# Refining a minibinder against a Bacteroidia phosphatase-domain protein

Our target is a phosphotyrosine protein phosphatase I domain-containing protein from Bacteroidia: MKKVLVLSDKNEARSQMAEKWLKYYGKRHIEVWSAGLEKGSIHVLAQKAMAECIMDIPEYKSKAVSELEQNTFDFVLCFDQKMESRVPVLDGNPEILLYELPDPADVEGEENIRLQAYNAVCNAVDDICFSFVQEHFQIVS

And here is our starting binder, 66 residues long: QSREEIERRKLAKFRPQLKILGAAHGLNIDHHAVYSRADVEALLERFPDHPEVQTMLREILASLDQ

The predicted pose of the binder on its target:
């Protein structure tokens, strides 16, 4: 069983979404955590976008990587390439995978426009997480 | 809540399963594009020679009728 950390600045949207999608696709082959370099607050629009996909995250909370009981990982996934120089020292010599997705919190406007940004990121995270699981574990079922 | 929205919500729970099923059979199924009964029916027509895909798609259609 491989150990996967999804790491972001504050663990508020993209990394929370990825934790859920990776747990769904990876099933018994991976254990998944998400965290931020700092503790933030999970965004309500991220929760709403995941609920619209019937992939609800009602019990998820933002946490800092320093709060995790787990410090050994095989993979670290990030959705902002600026994270490359900011990933802390972790045990397990993890492979660091950097993806680039827009931060949906940067989109301004009416709530429906902002929610559309969260939905688009949710779909992109879904695709990235599936591709990661298929590439490294070849899970089909 | 419109009929279209109800179908979209029911289908949302099957969309990740469609992704998995497509990958298992080497098929390029865009699960994000499945919003309605018509979208599922189009997949049935597109992949007639895949019995496991046909079975799952028909189970999805039956679920929409409940």

Let's begin with the site. The binder's first helix lies across a largely hydrophobic surface that includes the target's W21, Y24, Y25, C53, I54 and F130. Next door, a binder loop carrying H31 and H32 meets a polar, acidic stretch of target helix at N123, D126 and D127.

All the structures, and every verdict on whether binding rises, falls or holds, are computed rather than measured. We make each mutant from the best binder so far, which I call the baseline.

## 1. K to I at position 13, S to T at position 36

The binder's K13, in the first helix, rests against the target's I54, while its loop residue S36 has no lasting contact. Predicted affinity for the target comes out higher than the starting design's.

I13 still meets the target's I54, and T36 stays out of contact. Pairing two hydrophobic side chains is a plausible gain, though we can't separate the substitutions. Both enter the baseline.

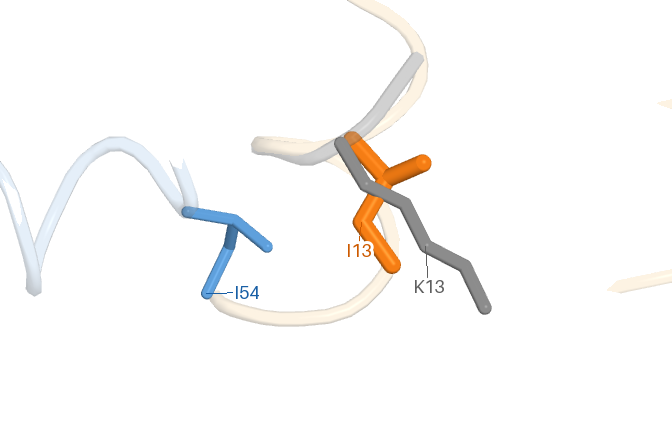
K to I at position 13, with the old side chain gray, the new one orange and the target's I54 blue. The close-ups each come from a single predicted structure, whose polar contacts are dashed; a bond that most other predictions lack is treated as absent in the text.

## 2. Q to N at position 17

Q17, in the binder's first helix, only grazes the target's Y24. Binding-wise, the mutant is predicted to be severely impaired.

No reliable bound arrangement emerges. So faint a contact hardly explains this, but asparagine suits helices less well than glutamine, which may contribute. We keep Q17.

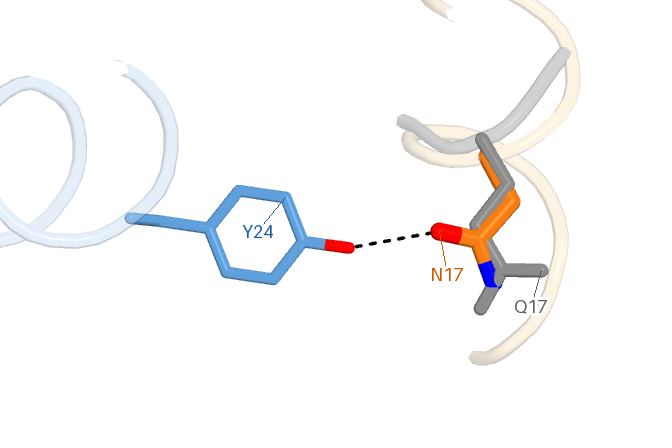
Q to N at position 17, beside the target's Y24.

## 3. Y to R at position 35

Y35 sits in a binder loop, with no consistent hold on the target. This substitution is expected to make a much tighter binder than the baseline.

R35 finds no regular partner either, and the binder's K19 even loses a salt bridge to the target's D127. The contacts don't explain the gain, though longer-range attraction to the acidic patch might. We carry R35 forward.

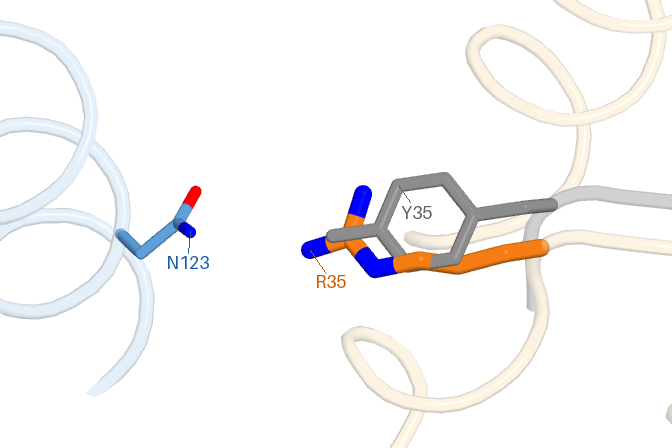
Y to R at position 35, with the target's N123.

## 4. A to Q at position 23, H to R at position 32

The binder's A23, in the first helix, touches the target's F130. Its loop residue H32 nestles against the target's N123, D126 and D127, hydrogen bonding to D127 and the N123 backbone. In the prediction, this mutant behaves as a badly compromised binder.

It has no convincing placement on the target. Arginine sounds attractive beside aspartates, but either larger side chain could spoil the fit. We take neither.

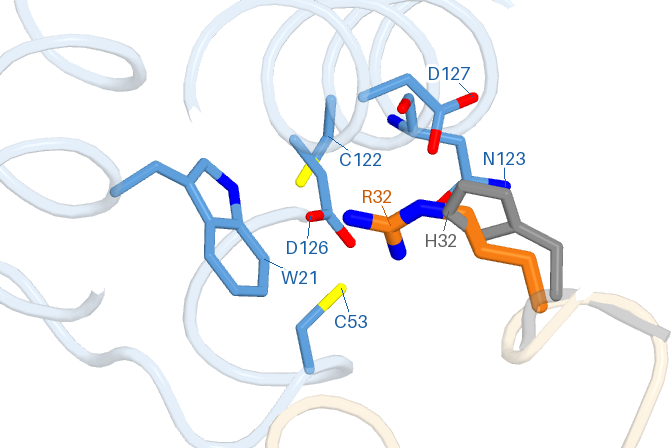
H to R at position 32, laid onto the earlier pose, with target residues including N123, D126 and D127.

## 5. I to E at position 13, M to L at position 56

The binder's I13 leans on the target's I54; M56, in the binder's third helix, has no stable target contact. Following these substitutions, the binder is expected to hold on far less tightly.

E13 merely brushes the target's M55, and L56 remains unengaged. The binder's R8 loses its hydrogen bond to the target's E52 backbone, while its R9 and A12 leave the target's I54 and C53. An acid beside this hydrophobic patch may dislodge that end of the helix, though L56 could contribute. The baseline stands.

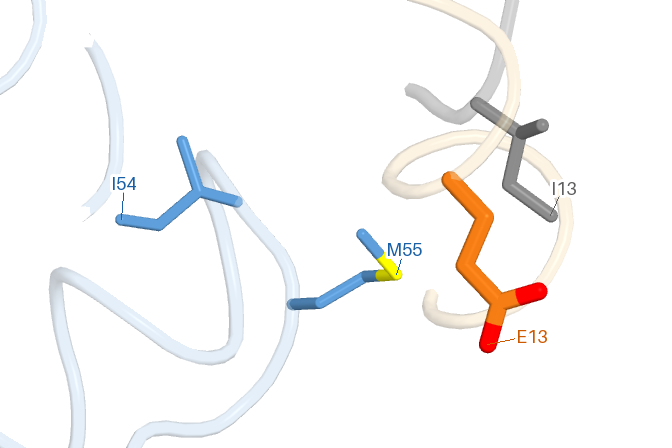
I to E at position 13, with the target's I54 and M55.

## 6. A to S at position 12, A to N at position 23

Both alanines belong to the binder's first helix, A12 against the target's C53 and A23 against its F130. Set against the baseline, the computed result is far worse.

We get no trustworthy complex. Each substitution puts a polar group at a nonpolar contact and gives up a good helix former, so either could be responsible. Both alanines stay.

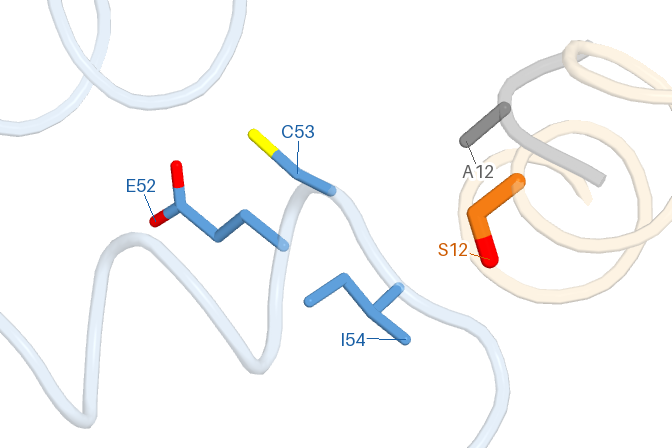
A to S at position 12, with the target's E52, C53 and I54.

## 7. I to L at position 13, P to D at position 16

The binder's I13 contacts the target's I54. One helical turn along, its P16 sits among the target's W21, Y24 and Y25. Predicted affinity is far lower than the baseline's.

The binder no longer docks with any certainty. Leucine is a mild change, so I suspect the cost of burying aspartate's charge among aromatic rings, but this pair can't prove it. We discard both.

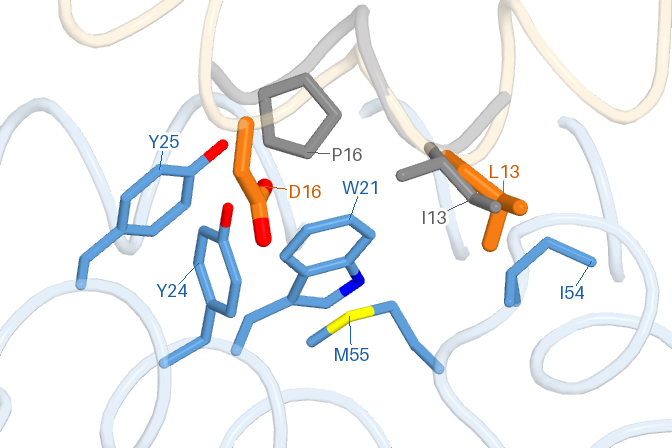
P to D at position 16 and I to L at position 13, laid onto the earlier pose, with the target's W21, Y24, Y25, I54 and M55.

## 8. H to N at position 25

The binder's H25 lies late in the first helix and makes no sustained target contact. In terms of binding, the mutant is predicted to be improved.

N25 doesn't engage the target either, but the binder's H31 now presses against the target's D126. Perhaps asparagine, often comfortable near helix ends, helps settle the following loop. N25 joins the baseline.

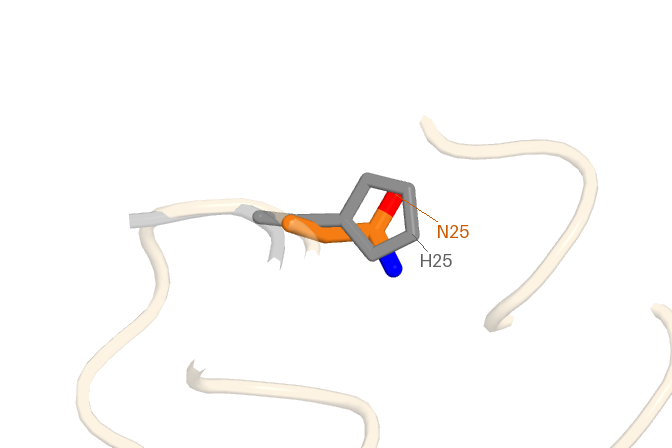
H to N at position 25, with no target residue near enough to draw.

## 9. I to M at position 13, K to E at position 19

Along the binder's first helix, I13 meets the target's I54 and K19 lies against its F130. Together, these substitutions are predicted to make a much looser binder.

No dependable binding mode appears. Reversing a charge near the target's D126 and D127 could cause repulsion, although methionine may share the blame. Neither is kept.

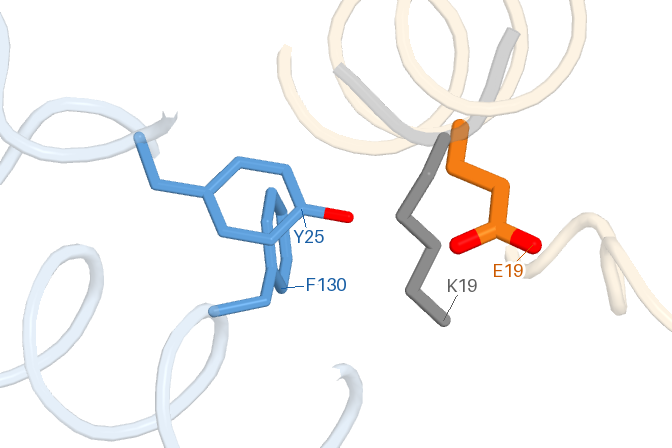
K to E at position 19, laid onto the earlier pose, with the target's Y25 and F130.

## 10. Q to R at position 17

We return to the binder's Q17 and its glancing contact with the target's Y24. As modelled, the mutant behaves as a compromised binder.

R17 touches that tyrosine just as lightly. The binder's H32 gains a hydrogen bond to the target's N123, but its R8 loses the bond to the target's E52 backbone, and its H31 stops packing against the target's D126. That suggests an unfavorable shift across the interface. Q17 stays.

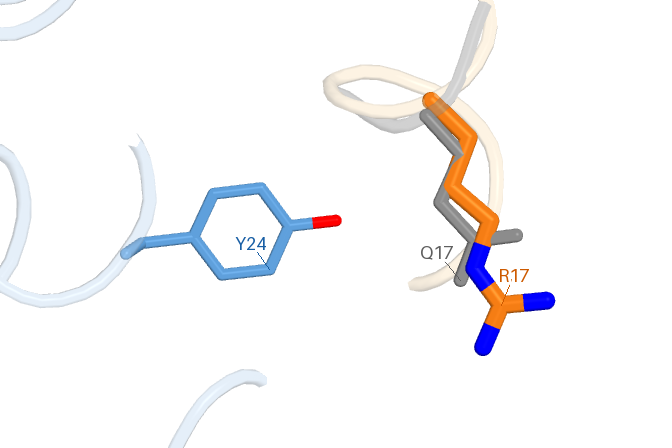
Q to R at position 17, beside the target's Y24.

## 11. K to A at position 19

Now we change only the binder's K19, which rests on the target's F130. Following this substitution, the binder is expected to bind far less tightly.

Its position on the target becomes uncertain. Alanine favors helices, so the likelier problem is losing lysine's long hydrocarbon stem, its charge, or both. We retain lysine.

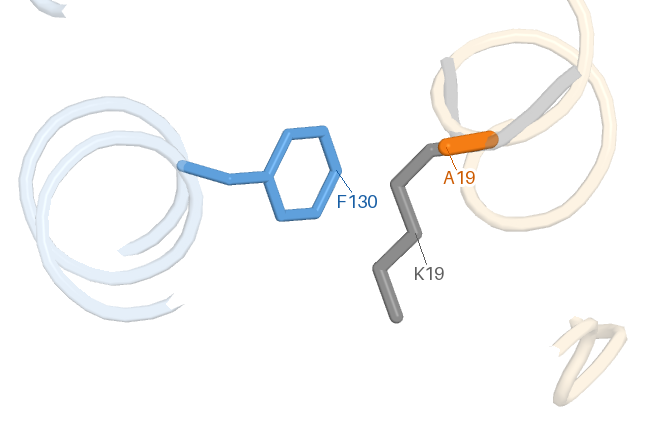
K to A at position 19, laid onto the earlier pose, with the target's F130.

## 12. K to Q at position 19

Take the same binder lysine, against the target's F130, and try a neutral side chain longer than alanine. Mutant versus baseline, the prediction is far worse.

Again there is no credible complex. Alanine, glutamine and glutamate all lack lysine's full reach and positive charge, and either property may matter. The baseline is unchanged.

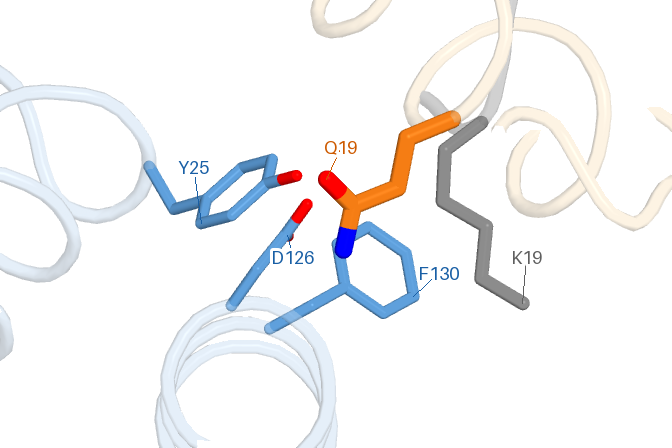
K to Q at position 19, laid onto the earlier pose, with the target's Y25, D126 and F130.

## 13. P to Y at position 16, Q to R at position 17

The binder's P16 fits against the target's W21, Y24 and Y25, while its Q17 skims Y24. Computed affinity is much lower than the baseline's.

Y16 keeps the target's W21 and Y24, trades Y25 for M55 and hydrogen bonds to the C53 backbone. R17 still only skims Y24. Meanwhile, the binder's R9, A12 and H31 lose their packing against the target's I54, C53 and D126. Since R17 alone costs less, the bulky tyrosine probably adds harm by displacing the helix. We drop both.

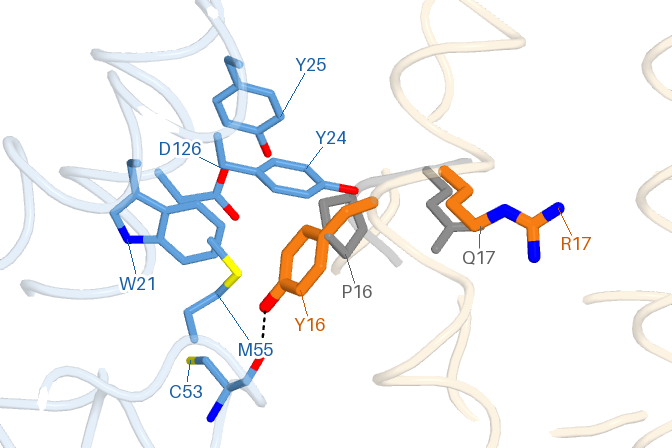
P to Y at position 16 and Q to R at position 17, with target residues including W21, Y24, Y25, C53 and M55.

## 14. Q to M at position 1, G to A at position 22

Neither Q1, at the binder's tip, nor G22, in its first helix, keeps contact with the target. Binding-wise, the prediction is an improvement.

The new residues stay out of contact too, and the binder's H31 loses its packing against the target's D126, so that packing seems dispensable. Replacing glycine with alanine may steady the helix, but we can't assign the credit. Both go into the baseline.

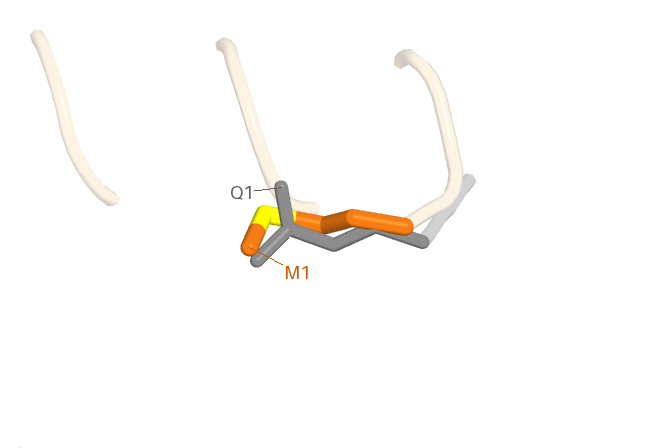
Q to M at position 1, with no target residue near enough to draw.

## 15. H to W at position 32

Recall that the binder's H32 tucks against the target's N123, D126 and D127, with hydrogen bonds to D127 and the N123 backbone. This substitution is expected to make a far looser binder.

W32 holds no lasting contact, and the binder's I20 loses touch with the target's S141. The binder's K19 gains salt bridges to the target's D126 and D127, apparently without making up the loss. Tryptophan seems too large to reproduce histidine's fit. We keep H32.

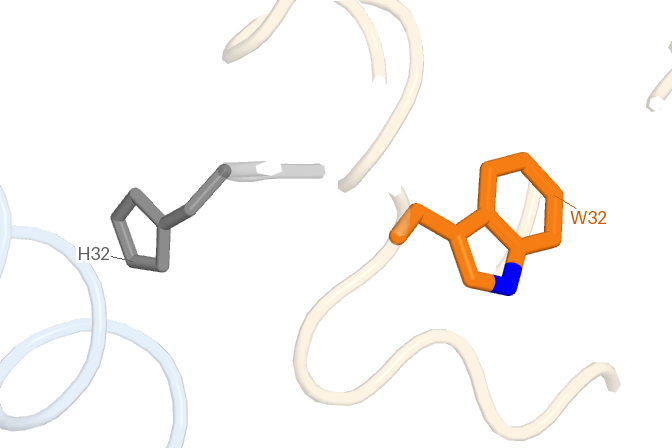
H to W at position 32, with the old binder laid onto the new pose and no target residue near enough to draw.

## 16. H to Q at position 32

Here we change that same binder histidine, at the target's N123, D126 and D127, to a flexible amide. The modelled mutant behaves as a weaker binder than the baseline.

Q32 touches the target's N123 and hydrogen bonds to D126, and the binder's A24 picks up the target's V140. But histidine's original hydrogen bonds are gone, so glutamine looks like only a partial stand-in. H32 remains.

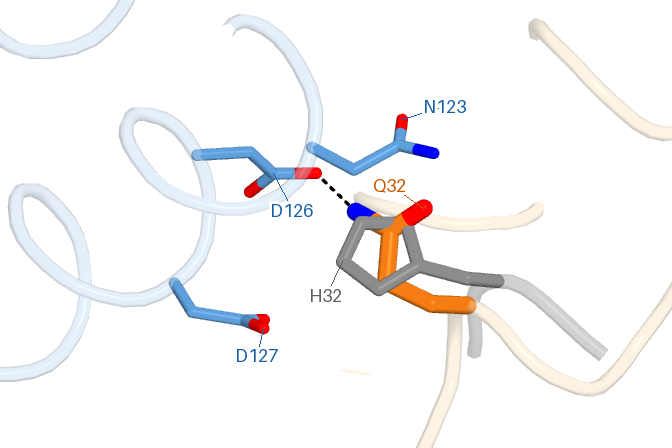
H to Q at position 32, with the target's N123, D126 and D127.

## 17. Q to M at position 17

This time the binder's Q17, just within reach of the target's Y24, becomes hydrophobic. With this substitution, the binder is predicted to bind much less tightly.

M17 makes the same marginal contact, while the binder's R8 loses a salt bridge to the target's E52. Methionine suits helices, so helix preference can't explain every loss here, and neither can the local contacts. We stay with glutamine.

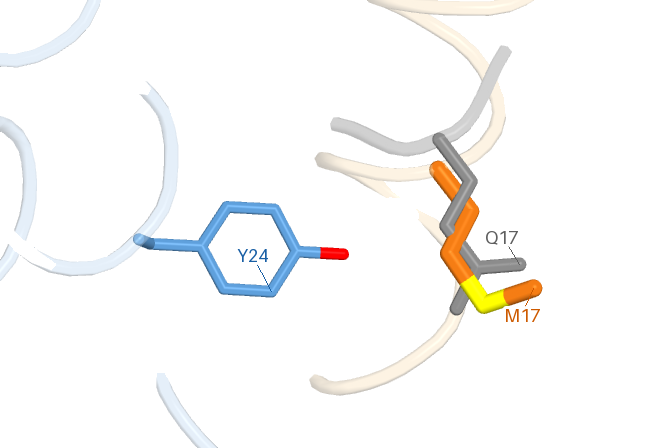
Q to M at position 17, beside the target's Y24.

## 18. I to L at position 20, H to Y at position 32

In the baseline, the binder's first-helix I20 lies against the target's Y25, I139 and S141, and its H32 holds the target's N123, D126 and D127. Compared with that baseline, computed binding is far worse.

No well-defined complex results. Tyrosine may disrupt histidine's hydrogen bonding, as other replacements do, but leucine's different branching could also hurt. We adopt neither.

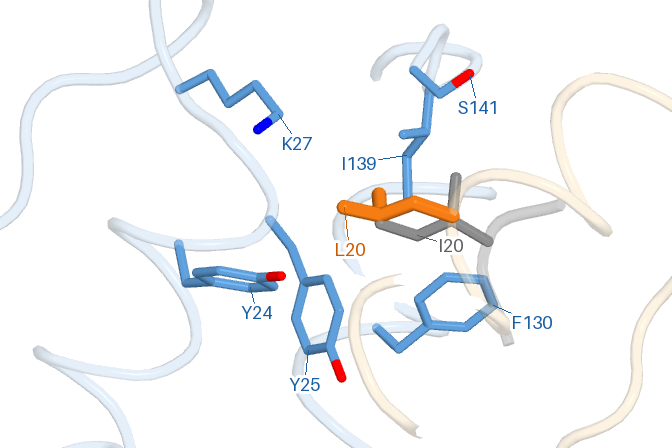
I to L at position 20, with target residues including Y25, I139 and S141.

## What this target wants

Our best design is mutant 14, predicted to bind far better than the start. It carries the new residues M1, I13, A22, N25, R35 and T36.

Here is its sequence: MSREEIERRKLAIFRPQLKILAAANGLNIDHHAVRTRADVEALLERFPDHPEVQTMLREILASLDQ

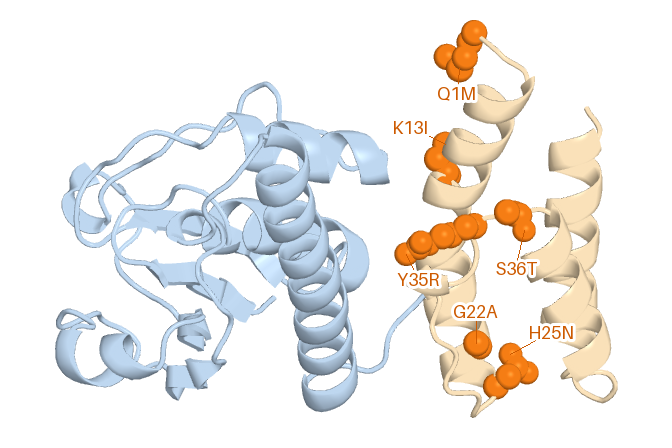
The whole final complex, with the target pale blue, the binder pale orange and side chains that differ from the start as orange spheres.

So what should you take away? The predictions favor a binder helix with a closely fitting, largely nonpolar face: small A12 on the target's C53, hydrophobic I13 on its I54, compact P16 among its W21, Y24 and Y25, and branched I20 on its Y25, I139 and S141. Against the target's F130, they favor small A23 and long, positive K19. Near the helix's start, the binder's R8 pairs with the target's E52, and its R9 rests on the target's I54.

At the target's acidic patch, they favor the binder's loop histidines, H31 bonding to D126 and H32 to D127 and the N123 backbone. Single substitutions make the clearest case for keeping the binder's K19, H32 and, despite its faint contact, Q17.

The predictions discourage acidic or small polar replacements on the nonpolar face, and extra bulk at binder positions 16 and 32, although much of that evidence comes from paired substitutions. Above all, they favor preserving this contact surface while exploring around it, where the binder's R35 and N25 each improve predicted binding without a steady contact of their own.